Scientist: The target is an ESAT-6-like protein from Bacillota, possibly just one domain of it. The site is an extended, mostly helical surface, and our minibinder has four helices.

Target: MASIKVNSKVMRDKANSLKTIANSIRTFTEEMNKEINSLRSSWEGQAAEVAVKKFGQLSNNFKEKFDTINQYSKFLENAAEQWDRTNQETIQAAENQR

Starting binder: SESAFSKLIKEIIAKVKDLKKEAEENGQDEQAEILSELLTLIEGESFDDFNDGAEVLMGPFREALKKSKDPDFKKILKKLIKRLSKLLGMIN

This is the structural model for those sequences.
Amino acid sequence: MASIKVNSKVMRDKANSLKTIANSIRTFTEEMNKEINSLRSSWEGQAAEVAVKKFGQLSNNFKEKFDTINQYSKFLENAAEQWDRTNQETIQAAENQR
Amino acid sequence: SESAFSKLIKEIIAKVKDLKKEAEENGQDEQAEILSELLTLIEGESFDDFNDGAEVLMGPFREALKKSKDPDFKKILKKLIKRLSKLLGMIN
Repeated sequence: MASIKVNSKVMRDKANSLKTIANSIRTFTEEMNKEINSLRSSWEGQAAEVAVKKFGQLSNNFKEKFDTINQYSKFLENAAEQWDRTNQETIQAAENQR
Repeated sequence: SESAFSKLIKEIIAKVKDLKKEAEENGQDEQAEILSELLTLIEGESFDDFNDGAEVLMGPFREALKKSKDPDFKKILKKLIKRLSKLLGMIN
């Protein structure tokens, strides 16, 4: 009983830690996009256009990765909630049988 | 040493494995399958493609930094390189 409640709390705490990291990563992505847009206005030539395009592809790949981290966080929160719900139903059923 | 993110992922994997084992022992098959799916997703995720892409891009960025005579351009490019380097450290 006590370990079941501790397990759910630990999952929620880890989910919150993931959210915090994902938000920091998102902020970095937003700032990098601003910086590359500033470079586009002053960076000329064919090499510059290739590098800016490759950075755009990298930025999209990175956004997908932090979206995945956010999905992990949401998955953990849902698992914790389902864990609590299942255990509550089990406890209630046992109490009703007595 | 190891990033806070990488350490957190290892801790989550260990906890999910413990909960999956507990669910199996309690006959909670649906919960065990959900936890197994989460474990597969987390253990299967890799930042190798991002790390490789960032590494490939660092060379051109550093070369552009060396060649430019525009102090405003250089300032922005230094910020970008620093952010990308820090981000690699945050996820690895």

Colleague: All structures and binding outcomes here are computed predictions, not measurements. Substitutions always refer to the binder, and the residues they contact belong to the target.

Scientist: The first trial combines p.Leu8Glu, p.Gln28Asn, p.Ser46Tyr and p.Phe61Trp. The old residues touch, respectively, target Lys14, Ser17 and Leu18; Thr86; Lys65; and Trp43. Does binding survive intact?

Colleague: No, predicted binding weakens sharply, with no reliable pose. Placing a charge beside target Leu18 may be costly, but any of the four could be responsible.

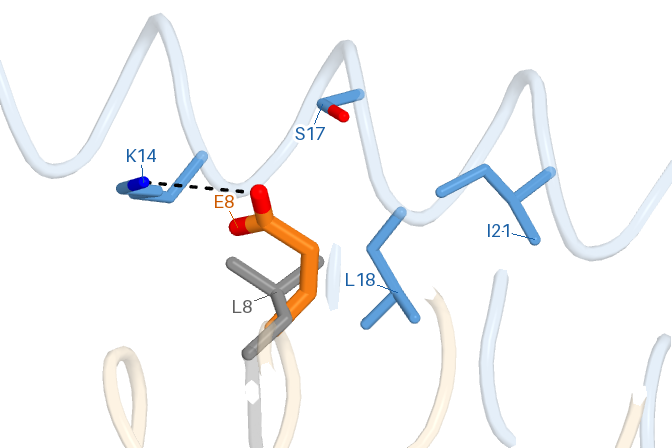
p.Leu8Glu beside target Lys14, Ser17, Leu18 and Ile21, with the old side chain gray, the new orange and target residues blue. These views use one predicted model apiece and draw its polar contacts as dashes; the text follows the consensus of the predictions, so the two can differ.

Scientist: Binder Gly53 grazes target Leu58, while Arg83 lies against Phe28, Glu31 and Met32 and salt-bridges Glu35. Do p.Gly53Phe and p.Arg83Tyr compromise recognition?

Colleague: Yes, severely, in the prediction, and no convincing complex forms. Crowding at position 53 or the lost salt bridge could contribute.

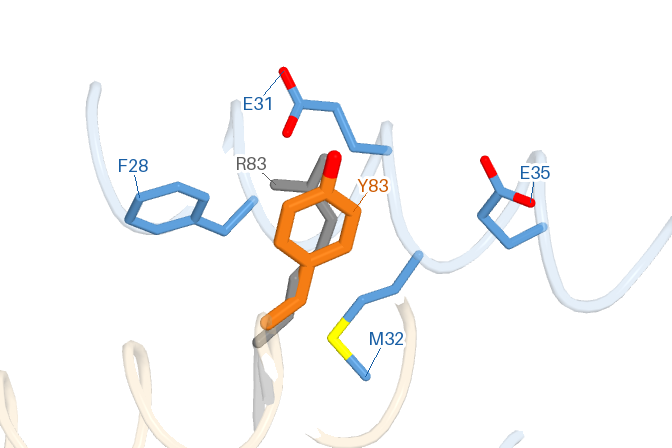
p.Arg83Tyr with target Phe28, Glu31, Met32 and Glu35.

Scientist: Binder Glu22, in helix 1, rests on target Trp83. Would you keep p.Glu22Ser?

Colleague: Drop it; predicted binding suffers badly, and the pose becomes uncertain. This substitution acts alone, suggesting that the position needs a longer polar side chain.

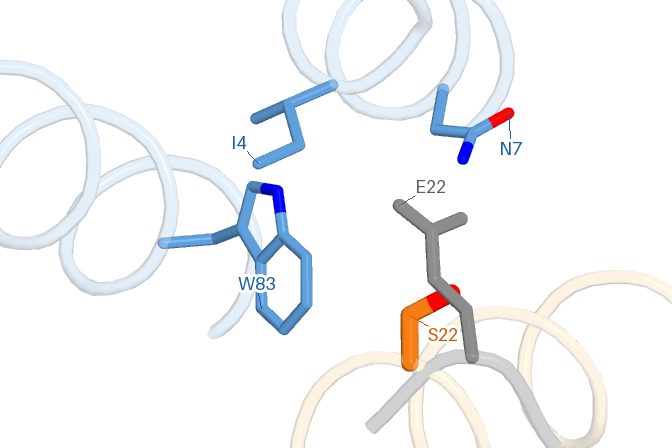
p.Glu22Ser with target Ile4, Asn7 and Trp83.

Scientist: Binder loop residue Glu45 salt-bridges target Lys65 and touches Thr68 and Tyr72; Pro60 has no lasting contact. Does binding survive p.Glu45Thr with p.Pro60Ile?

Colleague: Yes, and it is predicted to improve, making this the incumbent. Thr45 hydrogen-bonds to target Tyr72, and Ile60 meets Lys54. Removing proline may also steady helix 3, though the credit cannot be divided.

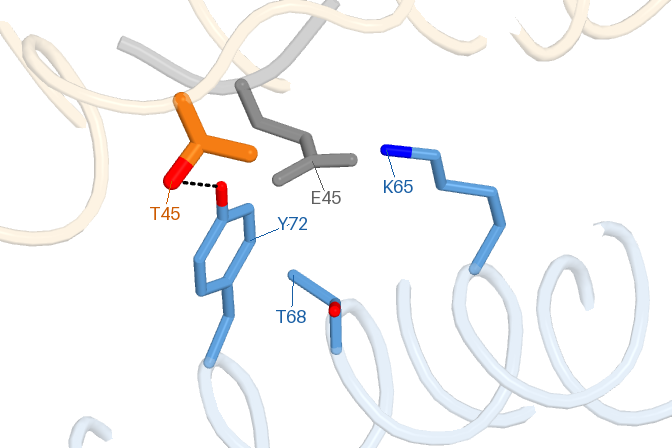
p.Glu45Thr with target Lys65, Thr68 and Tyr72.

Scientist: Next come p.Leu19Tyr, p.Phe47Leu, p.Leu77Ala and p.Lys79Arg. Leu19 touches target Asn7, Met11 and Trp83; Phe47 touches Lys65, Ile69 and Tyr72; Leu77 grazes Trp43; Lys79 salt-bridges Glu35. Is recognition compromised?

Colleague: Yes, modelled recognition worsens. Tyr19 hydrogen-bonds to target Asn7's backbone but leaves Trp83, Leu47 retains only Lys65, and Ala77 loses contact. Arg79 keeps the bridge, so reduced hydrophobic packing is a plausible cause.

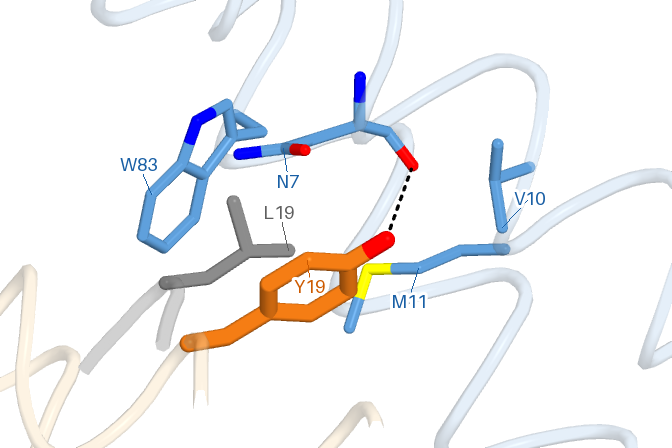
p.Leu19Tyr with target Asn7, Val10, Met11 and Trp83.

Scientist: Binder Glu11 salt-bridges target Lys14, and Phe73 sits against Leu39, Ser42 and Trp43. Keep or drop p.Glu11Gln with p.Phe73Leu?

Colleague: Either way; predicted binding hardly shifts, so the incumbent stays. Gln11 hydrogen-bonds to target Lys14 and Leu73 still touches Trp43. Neither the charge nor the ring seems essential.

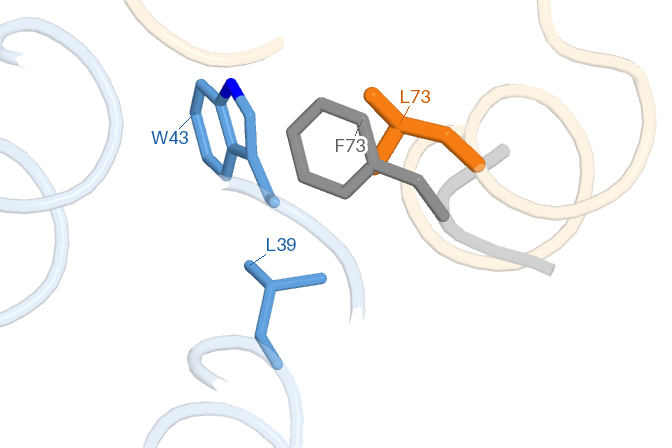
p.Phe73Leu near target Leu39 and Trp43, with the old binder overlaid on the new pose.

Scientist: In helix 2, binder Gln31 hydrogen-bonds to target Ala79's backbone and contacts Gln82 and Trp83. Does binding survive p.Gln31Val?

Colleague: Yes, predicted binding improves, and this becomes the incumbent. Val31 gives up the hydrogen bond but retains target Gln82 and Trp83. A compact nonpolar group probably suits the tryptophan's ring better than an amide.

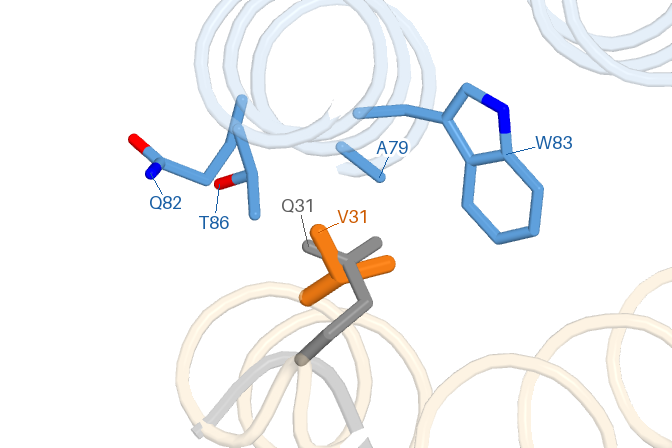
p.Gln31Val with target Ala79, Gln82, Trp83 and Thr86.

Scientist: Consider p.Phe5Thr, p.Leu8Trp, p.Val31Ala and p.Ile42Met. Phe5 touches target Ile21 and Ile69; Leu8, Ser17 and Leu18; Val31, Gln82 and Trp83; Ile42, Tyr72. Does recognition suffer?

Colleague: No, it is predicted to be about the same, and nothing carries forward. Thr5 disengages, but Trp8 covers target Leu18, Ile21 and Ile69, apparently compensating. Ala31 still reaches Trp83, and Met42 reaches Tyr72.

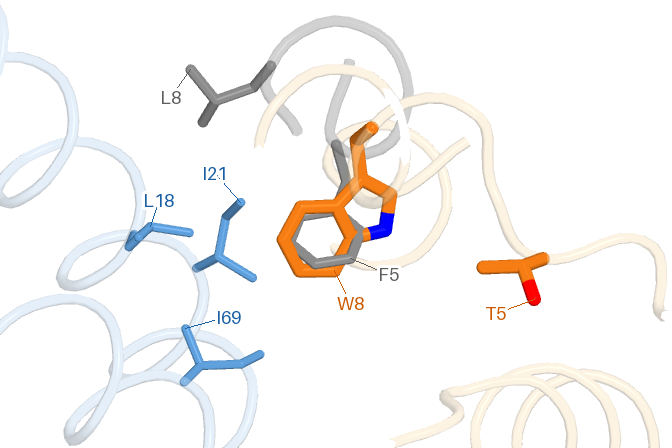
p.Leu8Trp and p.Phe5Thr near target Leu18, Ile21 and Ile69, with the old binder overlaid on the new pose.

Scientist: Binder Glu22 now hydrogen-bonds to target Asn7 besides touching Trp83, and Glu37 rests on Phe75. Would you keep p.Glu22Gln with p.Glu37Gln?

Colleague: Either way; computed binding holds level, and the incumbent remains. Gln37 keeps target Phe75, while Gln22 keeps the Asn7 bond but loses Trp83. Length and polarity may matter more than charge at 22.

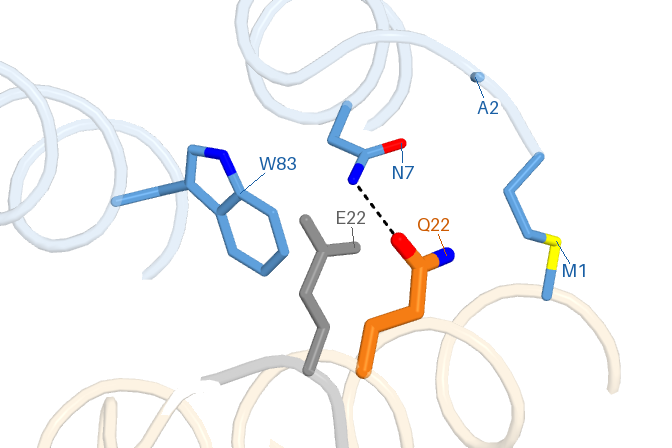
p.Glu22Gln with target Met1, Ala2, Asn7 and Trp83.

Scientist: Binder Ala54 just brushes target Phe62, and Phe73 contacts Leu39, Ser42 and Trp43. Does binding survive p.Ala54Trp with p.Phe73Leu?

Colleague: No, predicted binding weakens. Trp54 reaches target Phe28, Phe55, Leu58 and Phe62, and Leu73 retains Leu39 and Trp43. Since Leu73 is tolerated in the earlier pairing, I suspect the tryptophan is too bulky, despite its added contacts.

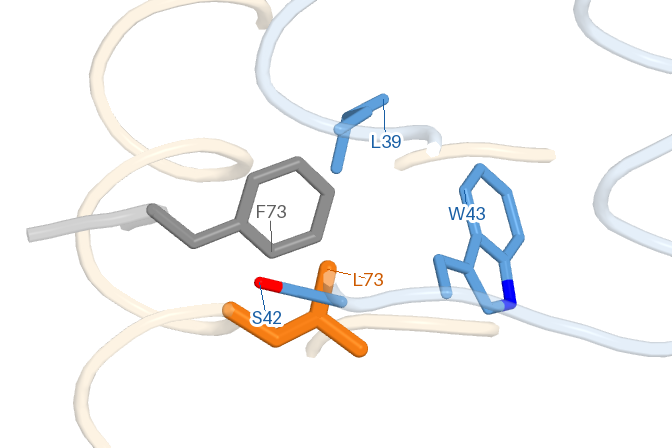
p.Phe73Leu with target Leu39, Ser42 and Trp43.

Scientist: Now p.Leu8Ser, p.Glu22Leu, p.Phe61Leu and p.Arg83Lys. Leu8 touches target Ser17 and Leu18; Glu22, Asn7 and Trp83; Phe61, Phe28, Met32 and Phe55. Arg83 touches Phe28 and salt-bridges Glu31. Is recognition compromised?

Colleague: Yes, the prediction is poorer. Ser8 and Leu22 scarcely reach the target, Leu61 shifts to Trp43, and Lys83 keeps the bridge while touching Met32. Lost packing and the missing Asn7 bond may both contribute.

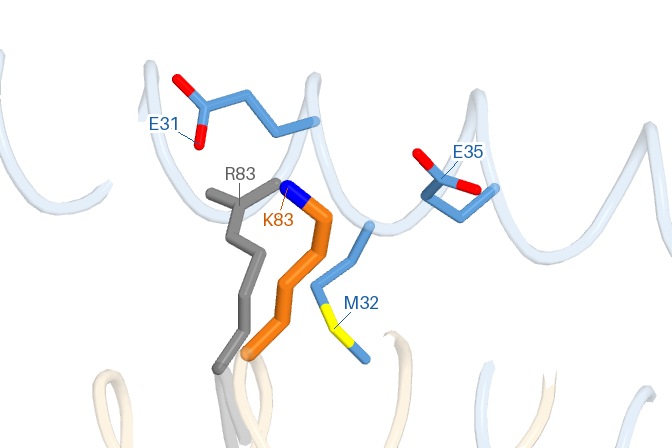
p.Arg83Lys near target Glu31, Met32 and Glu35, with the old binder overlaid on the new pose.

Scientist: Take p.Lys15Tyr, p.Phe50Val, p.Val56Glu and p.Arg83Tyr. Lys15 touches target Val10; Phe50, Ile25, Phe62 and Lys65; Val56, Lys54; Arg83, Phe28 and Glu31. Keep or drop?

Colleague: Keep them; predicted binding improves, giving a new incumbent. Tyr15 hydrogen-bonds to target Asn7's side chain and backbone. Val50 fits against Leu58, Asn61, Phe62 and Lys65, Glu56 salt-bridges Lys54, and Tyr83 covers Phe28, Met32 and Glu35. Any could help. Tyr83's presence here points suspicion at Phe53 in their earlier pairing, although the background differs.

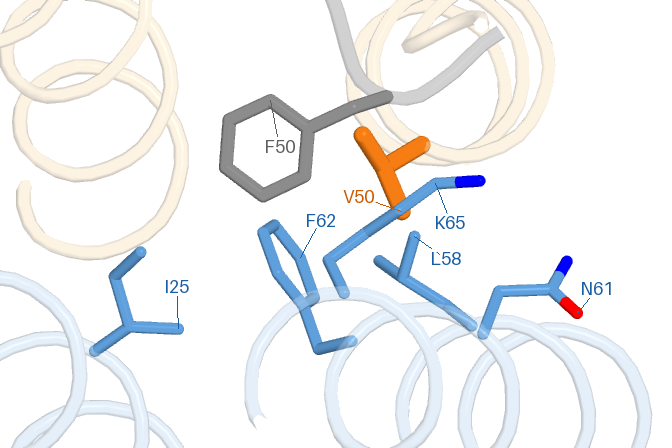
p.Phe50Val with target Ile25, Leu58, Asn61, Phe62 and Lys65.

Scientist: What about p.Glu22Met, p.Ile34Glu, p.Ile42Phe and p.Leu77Val? Glu22 touches target Trp83; Ile34, Phe75, Asn78, Ala79 and Gln82; Ile42, Tyr72; Leu77, Leu39. Does binding survive?

Colleague: No, predicted binding falls steeply. Phe42 adds target Leu18 and Leu76, but Met22 and Val77 barely reach their partners, and Glu34 keeps only a hydrogen bond to Gln82. Introducing charge at 34 or removing polarity at 22 may be to blame.

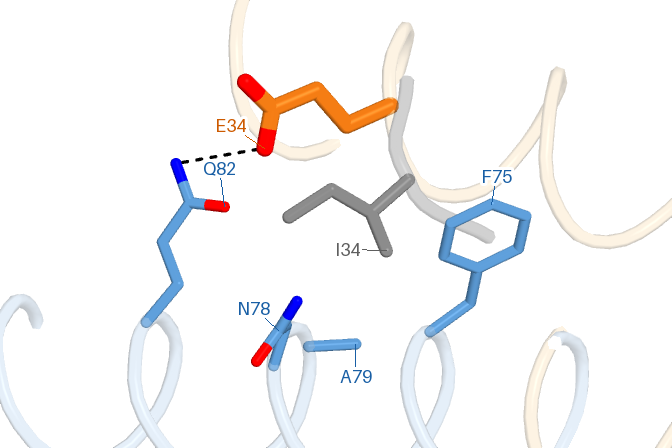
p.Ile34Glu with target Phe75, Asn78, Ala79 and Gln82.

Scientist: Another trial combines p.Gln28Tyr, p.Ile34Glu, p.Leu41Trp and p.Tyr83Trp. Gln28 touches target Trp83 and Thr86; Ile34, the Phe75 patch; Leu41, Gln71, Tyr72 and Phe75; binder Tyr83, Phe28, Met32 and Glu35. Is recognition compromised?

Colleague: Yes, greatly, as modelled. Tyr28 trades target Trp83 for a hydrogen bond to Asn87, and both new tryptophans extend their contacts, but Glu34 only skims the surface. Its recurrence suggests that this largely nonpolar patch disfavors charge, though it is never tested alone.

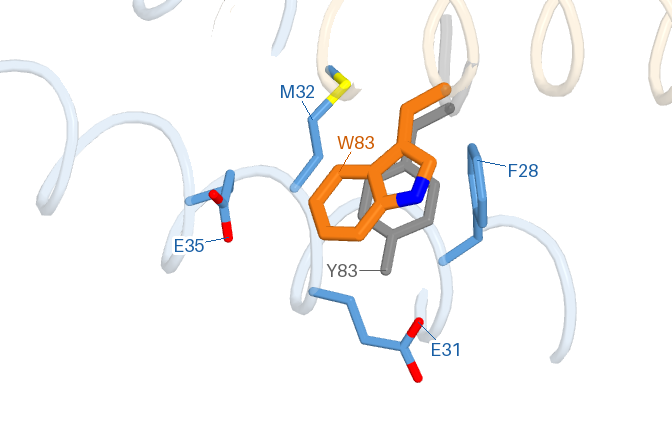
Binder p.Tyr83Trp with target Phe28, Glu31, Met32 and Glu35.

Scientist: In helix 4, binder Phe73 rests on target Leu39 and Trp43. Keep or drop p.Phe73Asn?

Colleague: Either way; expected binding barely moves, so the incumbent stands. Asn73 retains target Leu39 and hydrogen-bonds to Ser42, perhaps offsetting the loss of Trp43.

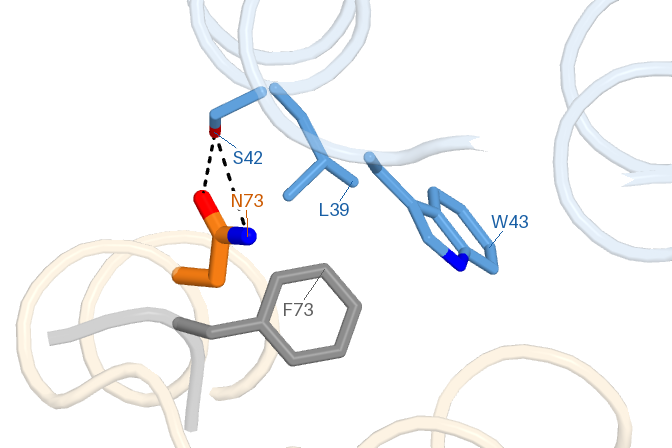
p.Phe73Asn with target Leu39, Ser42 and Trp43.

Scientist: Binder Leu19 touches target Asn7, Met11 and Trp83, and Lys79 salt-bridges Glu35. Does binding survive p.Leu19Val with p.Lys79Arg?

Colleague: Yes, intact in the prediction, but the incumbent stays. Val19 retains only target Trp83, which may suffice, and Arg79 preserves the bridge.

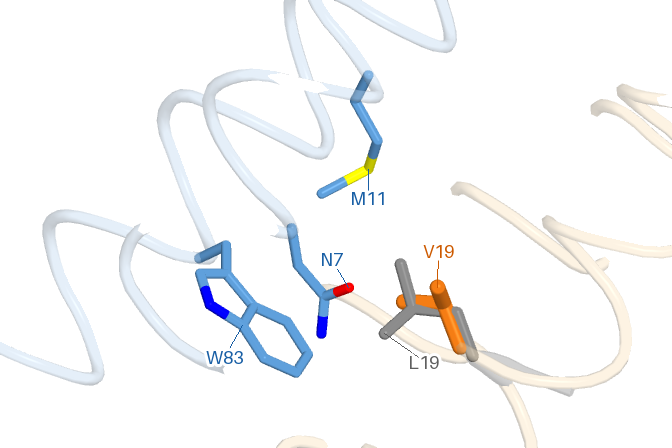
p.Leu19Val with target Asn7, Met11 and Trp83.

Scientist: Which design is best overall?

Colleague: The one carrying p.Lys15Tyr, p.Gln31Val, p.Glu45Thr, p.Phe50Val, p.Val56Glu, p.Pro60Ile and p.Arg83Tyr. It is predicted to bind far better than the start, with a confidently modelled interface.

Final binder: SESAFSKLIKEIIAYVKDLKKEAEENGQDEVAEILSELLTLIEGTSFDDVNDGAEELMGIFREALKKSKDPDFKKILKKLIKYLSKLLGMIN

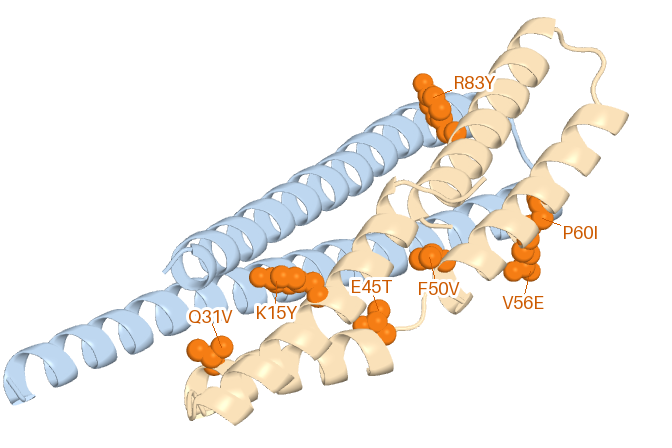
The final complex, with the target pale blue, the binder pale orange and side chains that differ from the start as orange spheres.

Scientist: So what does this target want?

Colleague: The predictions favor nonpolar packing supported by polar contacts. Binder Leu8 and Ile12 cover target Leu18, while Ile34, Leu38 and Leu41 cover Phe75 and its neighbors. Binder Phe61 meets target Trp43, and Tyr83 and Leu87 meet Phe28 and Met32.

The clearest evidence favors a compact nonpolar residue at binder 31 and a long polar one at 22. Supported only in combination are Tyr15 and Thr45, hydrogen-bonding to target Asn7 and Tyr72; Val50 against Phe62; and Glu56 and Ile60 against Lys54. Binder position 73 is permissive.

The predictions argue against serine at binder 22 and, less certainly, nonpolar residues there, charge at 34, small or charged residues at 8, and large rings at 53 or 54.